# Nanobody substitutions against a Rhizorhapis UrcA family protein

Target, the UrcA family protein (possibly a single domain of it): MRARNGFAKTMLAAAGLILTSAPALASDRSVEVRYEDLDLSSDSGASTLQQRVKRAVQKVCGRADIRNITEMQDMQRCRNEASARSSRDVALAMESARNGERLASLTVEK

Starting nanobody binder, numbered sequentially like the target: QVQLVESGGGLAKPGGSLRLSCVATGTIVRIPITGWYRQAPGKDRELVAEIFADGTTNYADSVKGRFTISRDDAKNAVYLQMSDLKSEDTAVYYCNILTARGRGLRLYSDDYWGQGTRVTVSS

Computed backbone of the complex, before any changes:
Amino acid sequence: MRARNGFAKTMLAAAGLILTSAPALASDRSVEVRYEDLDLSSDSGASTLQQRVKRAVQKVCGRADIRNITEMQDMQRCRNEASARSSRDVALAMESARNGERLASLTVEK
Amino acid sequence: QVQLVESGGGLAKPGGSLRLSCVATGTIVRIPITGWYRQAPGKDRELVAEIFADGTTNYADSVKGRFTISRDDAKNAVYLQMSDLKSEDTAVYYCNILTARGRGLRLYSDDYWGQGTRVTVSS
């Protein structure tokens, strides 16, 4: 938490324009899912990580207009594939924690 | 750095059995997740079975009750016992190992694949 406060000091005085942060989400190809606050050996920590990953999958795959069959099929394929890859990464994160490794994030990719 | 060698494929009749083996060699400390995928002609590669270091397994619905995955960590090996084979099981079967590494505090995963072993089930 403290590290985030240092962010404010700087750059808001800069330049002028402020970019309305461009609508290009940092999430167009990937989302970093942090879990340093979770105890992955507990059921509640594991469940919370799984929920965070589910949200990240939805974010990287975007939304589709239900009237556009091709968009819906592409979105569903994206969600299926990203969920499958991410489920394996969640399992690796939990196994790494049981093995004593101190990792704090994983990446969900489109 | 990691090499996977599959064996045990071949020709089987419907209702028959085969046992696939995969042995990993090279610089391996531990194998968190390993399993078998298959690819039939004209289809996408699909998961068949996987097994985790803690012994937990996951099977495709199409093979549940017919296939059994197991592992031997002392030999860095994974096995797929296939029973009650069907023509739909005809495919090239690939061994896979998924490993984890960290860079800083971020988890990265790496996939390793064998060259494949062909299974043909024909009347």

Every structure here, and every gain, loss or neutral effect, is a computational estimate rather than a measurement.

## Leu98Phe/Leu107Ile

With Leu98Phe/Leu107Ile, the binder is predicted to bind far less readily than the starting design. In CDR3, Leu98 packs against the target's helical Arg88 and Leu92. Leu107 nestles among target Leu92, Ala93, Leu103 and Leu106 and forms a backbone hydrogen bond with target Ser105. The mutant has no reliable pose; either change of shape could spoil the fit.

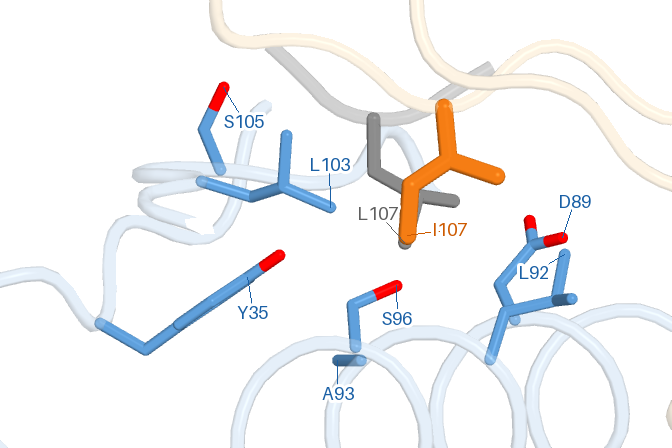
Leu107Ile near target Leu92, Ala93, Leu103 and Ser105, with the old side chain gray, the new one orange and target residues blue. Each close-up shows one of several predicted models, with close polar atoms joined by dashes; the description keeps to bonds found in a majority of the models.

## Arg106Tyr

If Arg106Tyr is tested, it is expected to come out far behind the starting design. Arg106 in CDR3 forms a salt bridge with Glu32 and a hydrogen bond with Thr107, both on target strands. Neutral tyrosine cannot supply that charge pairing, which may be why no convincing complex emerges.

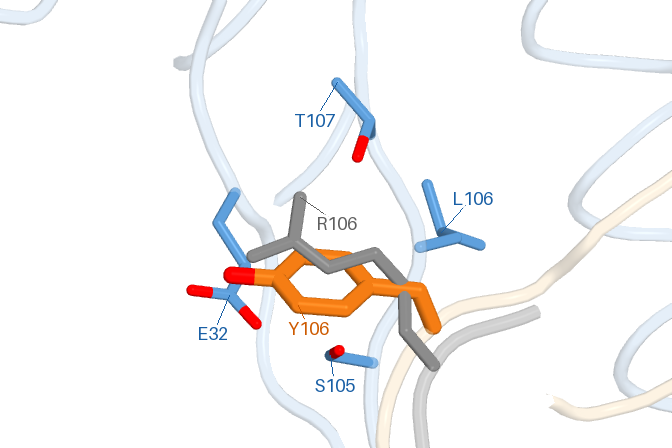
Arg106Tyr laid onto the earlier pose, with target Glu32, Ser105, Leu106 and Thr107.

## Gly102Ala/Leu105Gly

If the binder takes on Gly102Ala/Leu105Gly, its predicted engagement is severely impaired. In CDR3, Gly102 only grazes target Leu103, while Leu105 rests on target Ala104 and makes backbone hydrogen bonds with Ala104 and Ser105. The mutant cannot be placed with confidence. Both substitutions alter backbone flexibility, so either might reshape the loop.

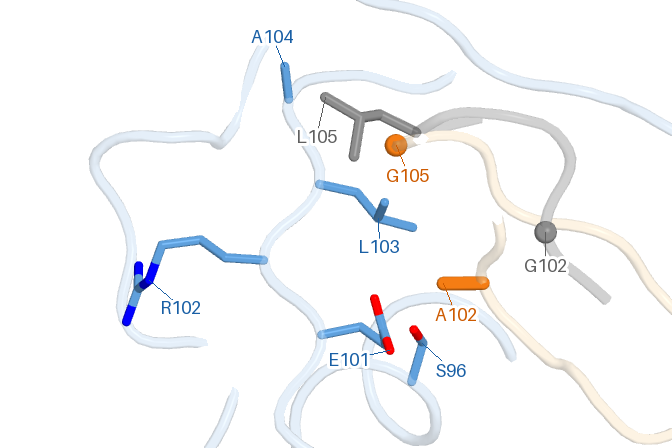
Gly102Ala and Leu105Gly beside target Arg102, Leu103 and Ala104.

## Pro32Arg

Predicted affinity for Pro32Arg goes down. Pro32 in CDR1 lies against target Leu92 and Glu95. Arginine keeps the Leu92 contact, forms salt bridges with target Glu95 and Glu101, and hydrogen-bonds to Ser96. However, binder Arg30 loses its bridges to those same glutamates and its contact with target Asn99, and binder Asp54 approaches the like-charged Glu95. The new bridges thus replace existing ones, and the bulkier side chain may be awkward to accommodate.

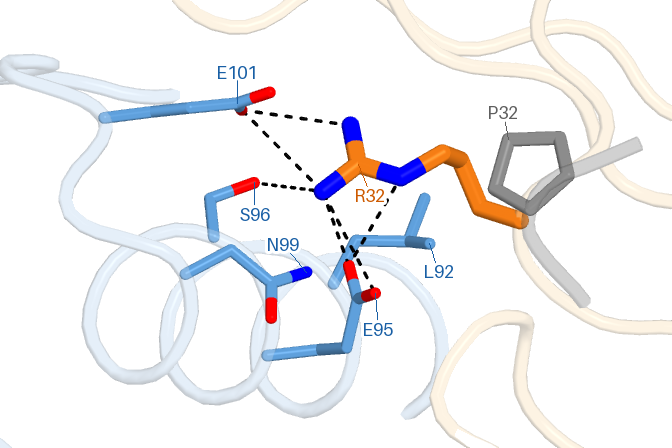
Pro32Arg with target Leu92, Glu95, Ser96 and Glu101, the old binder laid onto the new pose.

## Leu105Gly

Carrying Leu105Gly alone, the binder is predicted to bind about as before. Side-chain packing on target Ala104 disappears, but the backbone hydrogen bonds to Ala104 and Ser105 persist, suggesting that they matter more. The earlier double mutant's loss therefore points to Gly102Ala, alone or in combination. The starting design remains the best design so far.

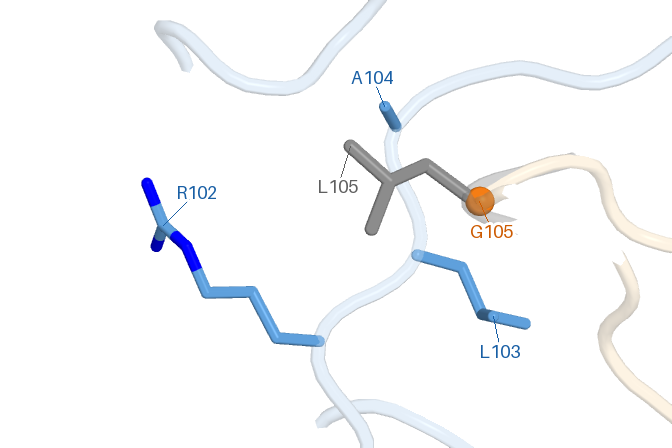
Leu105Gly next to target Arg102, Leu103 and Ala104.

## Ile33Ser

The Ile33Ser mutant is expected to finish far behind the starting design. Ile33 in CDR1 covers Ala91 and Leu92 on the target helix. Small, polar serine probably leaves this hydrophobic patch poorly filled, and no dependable binding mode is found.

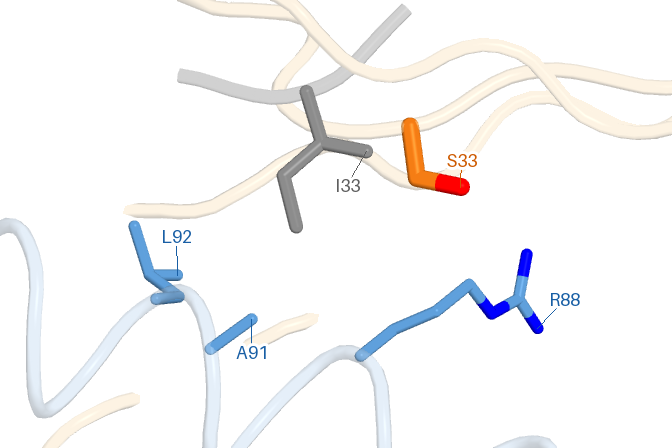
Ile33Ser facing target Arg88, Ala91 and Leu92.

## Leu105Ile/Leu107Glu

With Leu105Ile/Leu107Glu, modelled engagement is severely impaired, leaving no trustworthy pose. Glutamate would bring a charge among the target's hydrophobic residues around Leu92 and Leu103, where burial is costly. Isoleucine adds branching beside the backbone that pairs with target Ala104 and Ser105. Their effects cannot be separated.

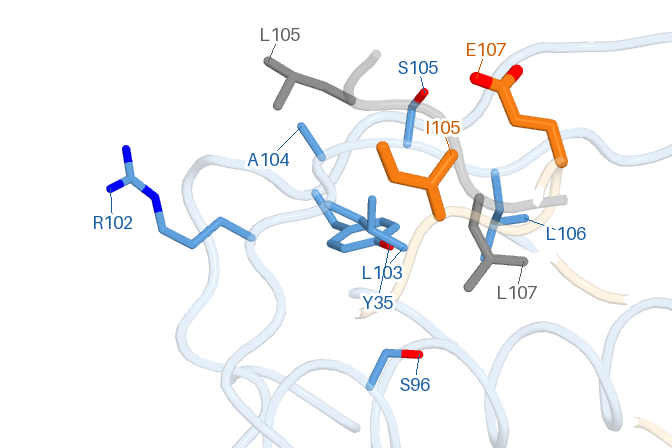
Leu107Glu and Leu105Ile laid onto the earlier pose, with target Leu103, Ala104, Ser105 and Leu106.

## Asp54Asn/Thr99Pro

Predicted affinity for Asp54Asn/Thr99Pro drops sharply, and its placement is uncertain. Asp54 in CDR2 merely brushes target Arg98, as Thr99 in CDR3 does target Leu92, so contacts do not explain the result. Proline might distort CDR3, or the lost negative charge might matter.

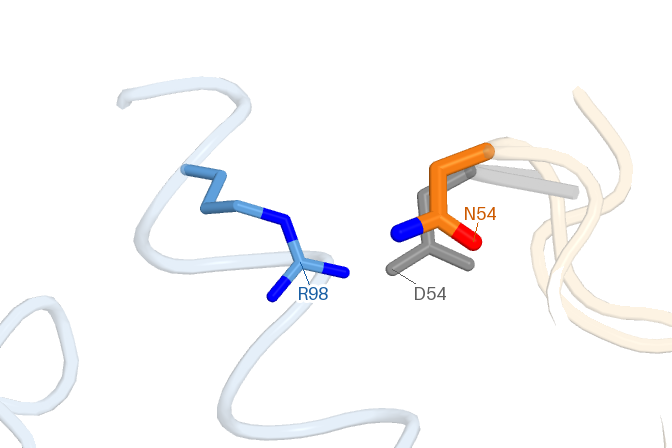
Asp54Asn laid onto the earlier pose, with target Arg98.

## Pro32Gly

With Pro32Gly, the binder is predicted to bind much as before, and the substitution is not kept. Glycine makes only faint contact with target Leu92 and Glu95, but the backbones of binder Ala53 and Asp54 gain hydrogen bonds to Glu95, perhaps compensating. Asp54 again nears that like charge, and binder Arg30 again loses target Glu95 and Asn99, so those shifts alone are unlikely to explain the Pro32Arg result.

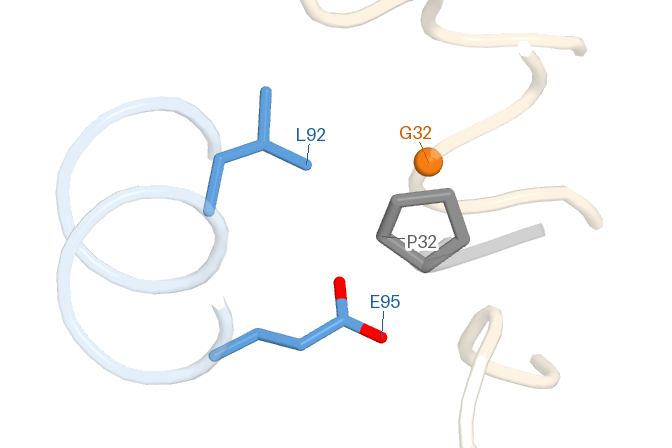
Pro32Gly beside target Leu92 and Glu95.

## Leu98Gly/Leu105Ile

If Leu98Gly/Leu105Ile is tested, it is expected to trail the starting design by a wide margin. Glycine removes the side chain that meets target Arg88 and Leu92, and no credible complex results. Lost packing is a plausible cause, but the branched isoleucine beside target Ala104 could also contribute.

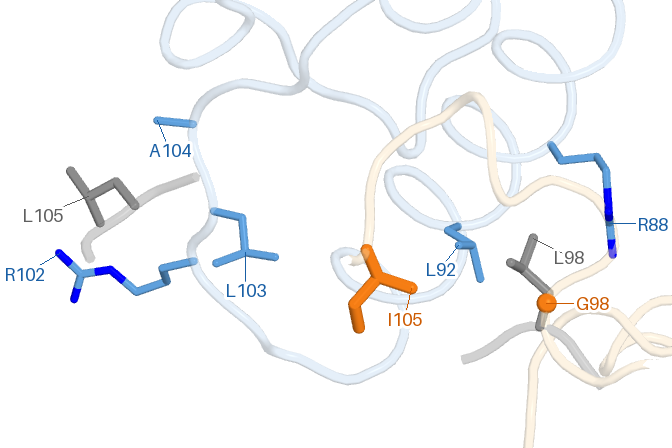
Leu98Gly and Leu105Ile laid onto the earlier pose, with target Arg88, Leu92 and Ala104.

## Phe52His/Leu107Gln

If the binder takes on Phe52His/Leu107Gln, its predicted engagement is greatly weakened, with no reliable pose. Phe52 in CDR2 sits on target Ala91, and Leu107 fills the hydrophobic site around target Leu92 and Leu103. Both replacements are more polar and may suit these surfaces poorly, though neither is tested alone.

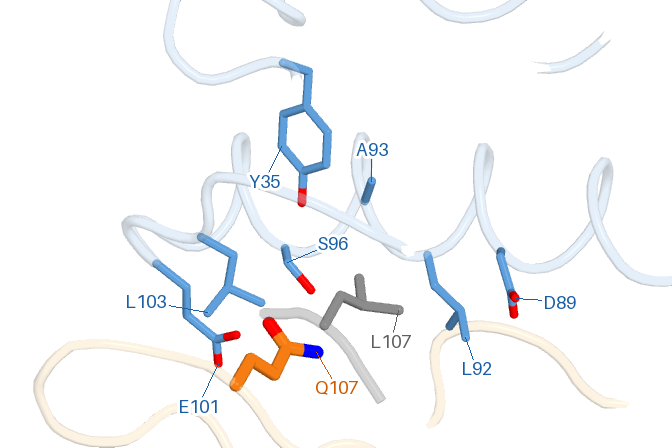
Leu107Gln laid onto the earlier pose, with target Leu92, Ala93 and Leu103.

## Arg30Ser

Predicted affinity for Arg30Ser goes up. In CDR1, arginine's salt bridges with target Glu95 and Glu101 and its packing on Asn99 give way to serine hydrogen bonds with Glu95 and Asn99. Elsewhere, binder Ala100 leaves target Leu92, binder Arg106 stops packing against target Glu32, and binder Ser109 loses its hydrogen bond to target Asp89.

The contacts alone do not explain the gain, although a short side chain may cost less to hold in place than a flexible arginine. This mutant becomes the best design so far, and the following substitutions are made on it.

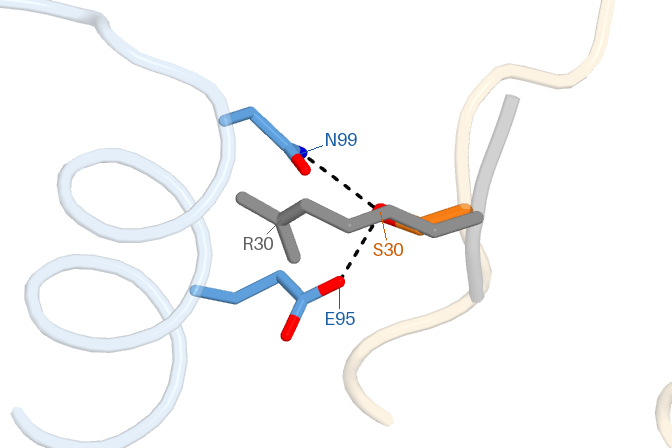
Arg30Ser with target Glu95 and Asn99, the old binder laid onto the new pose.

## Phe52Tyr

Given Phe52Tyr, the binder is predicted to bind about as readily as the best design so far. Phe52 now touches both Arg88 and Ala91 of the target, whereas tyrosine retains only Ala91. An aromatic ring there seems sufficient, with no evident benefit from the hydroxyl. Phenylalanine stays.

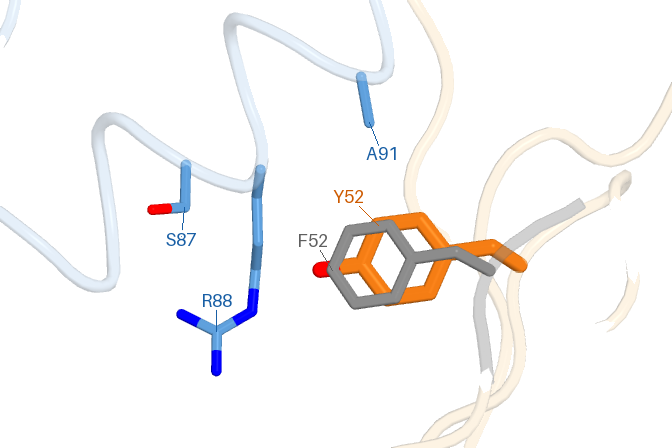
Phe52Tyr against target Ser87, Arg88 and Ala91.

## Glu50Lys

The Glu50Lys mutant is expected to land far behind the best design so far, in which CDR2 Glu50 forms a salt bridge with target Arg88. Reversing the charge probably turns attraction into repulsion, and no convincing pose remains.

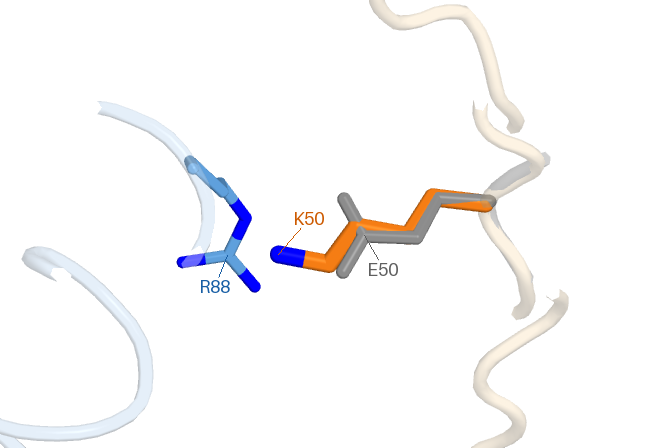
Glu50Lys laid onto the earlier pose, with target Arg88.

## Leu107Tyr

If the binder takes on Leu107Tyr, its modelled engagement is badly impaired. Leu107 here contacts target Asp89, Leu92, Ala93, Leu103 and Leu106 while keeping its backbone bond to Ser105. The mutant cannot be placed reliably. Tyrosine is probably too large or too polar for this site, which fits the earlier losses with isoleucine, glutamate and glutamine if both shape and hydrophobicity matter.

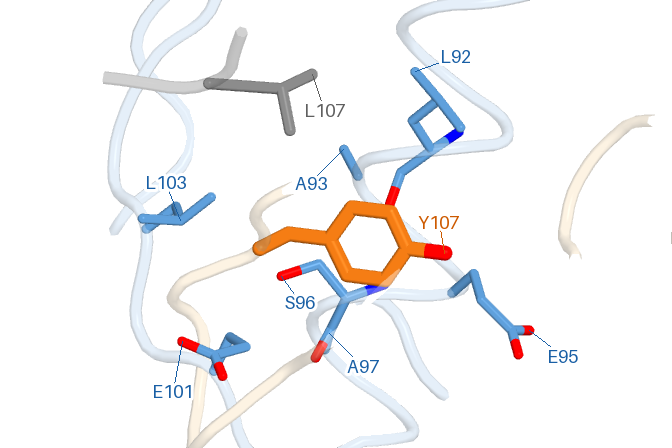
Leu107Tyr laid onto the earlier pose, with target Leu92, Ala93, Ser96 and Leu103.

## Leu105Arg/Asp111Ala

Predicted affinity for Leu105Arg/Asp111Ala rises above that of the best design so far. Arg105 preserves the backbone bonds to target Ala104 and Ser105 and the packing on Ala104. It adds a salt bridge to Glu36 in a target loop, despite nearing the positive target Arg102. CDR3 Asp111 paired with target Arg88 in the starting design but has no stable contact after Arg30Ser, and neither does alanine.

Binder Leu98 loses contact with target Leu92, and binder Arg106 loses its hydrogen bond to target Thr107. The new bridge could explain the gain, but neither substitution is isolated. Both are kept.

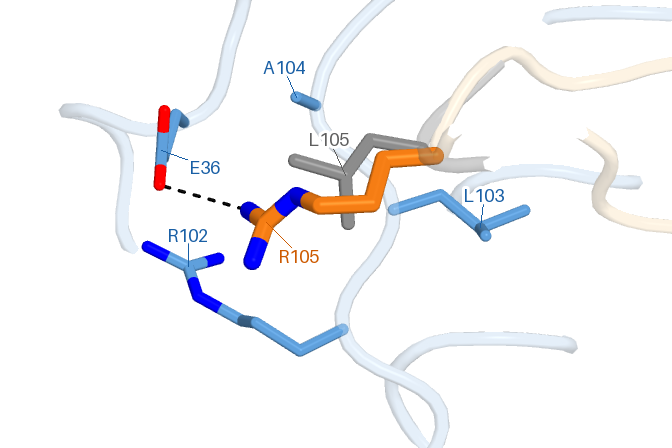
Leu105Arg with target Glu36, Arg102, Leu103 and Ala104.

## Arg30Ser/Leu105Arg/Asp111Ala

The best design overall combines these substitutions, improves on the start in predicted binding, and has a confidently modelled interface.

Final sequence: QVQLVESGGGLAKPGGSLRLSCVATGTIVSIPITGWYRQAPGKDRELVAEIFADGTTNYADSVKGRFTISRDDAKNAVYLQMSDLKSEDTAVYYCNILTARGRGRRLYSDAYWGQGTRVTVSS

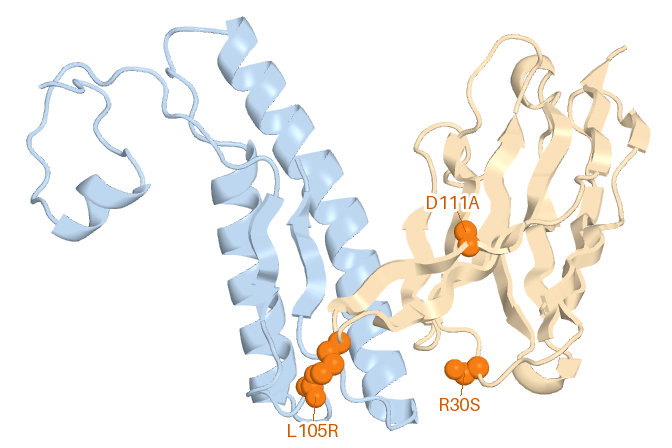
The whole final complex, with the target pale blue, the binder pale orange and side chains that differ from the start as orange spheres.

## What this target wants

The predictions favor hydrophobic cover for the target helix around Ala91 and Leu92: isoleucine at binder position 33, phenylalanine or tyrosine at 52, and leucine at 107, which also reaches target Leu103 and Leu106. Binder position 32 accepts proline or glycine.

They also favor matched charges, with binder Glu50 opposite target Arg88 and binder Arg106 opposite target Glu32. Binder positions 105 and 107 hydrogen-bond through their backbones to target Ala104 and Ser105. The side chain at 105 is dispensable, though arginine there, accompanied by Asp111Ala, reaches target Glu36. At binder position 30, serine is preferred to arginine for meeting target Glu95 and Asn99.

The computed results argue against arginine at binder position 32, serine at 33, lysine at 50 and tyrosine at 106 or 107. Other replacements of binder Leu107, and changes to Asp54, Leu98, Thr99 or Gly102, also warrant caution, as do Phe52His and Leu105Ile, although that evidence comes only from double mutants.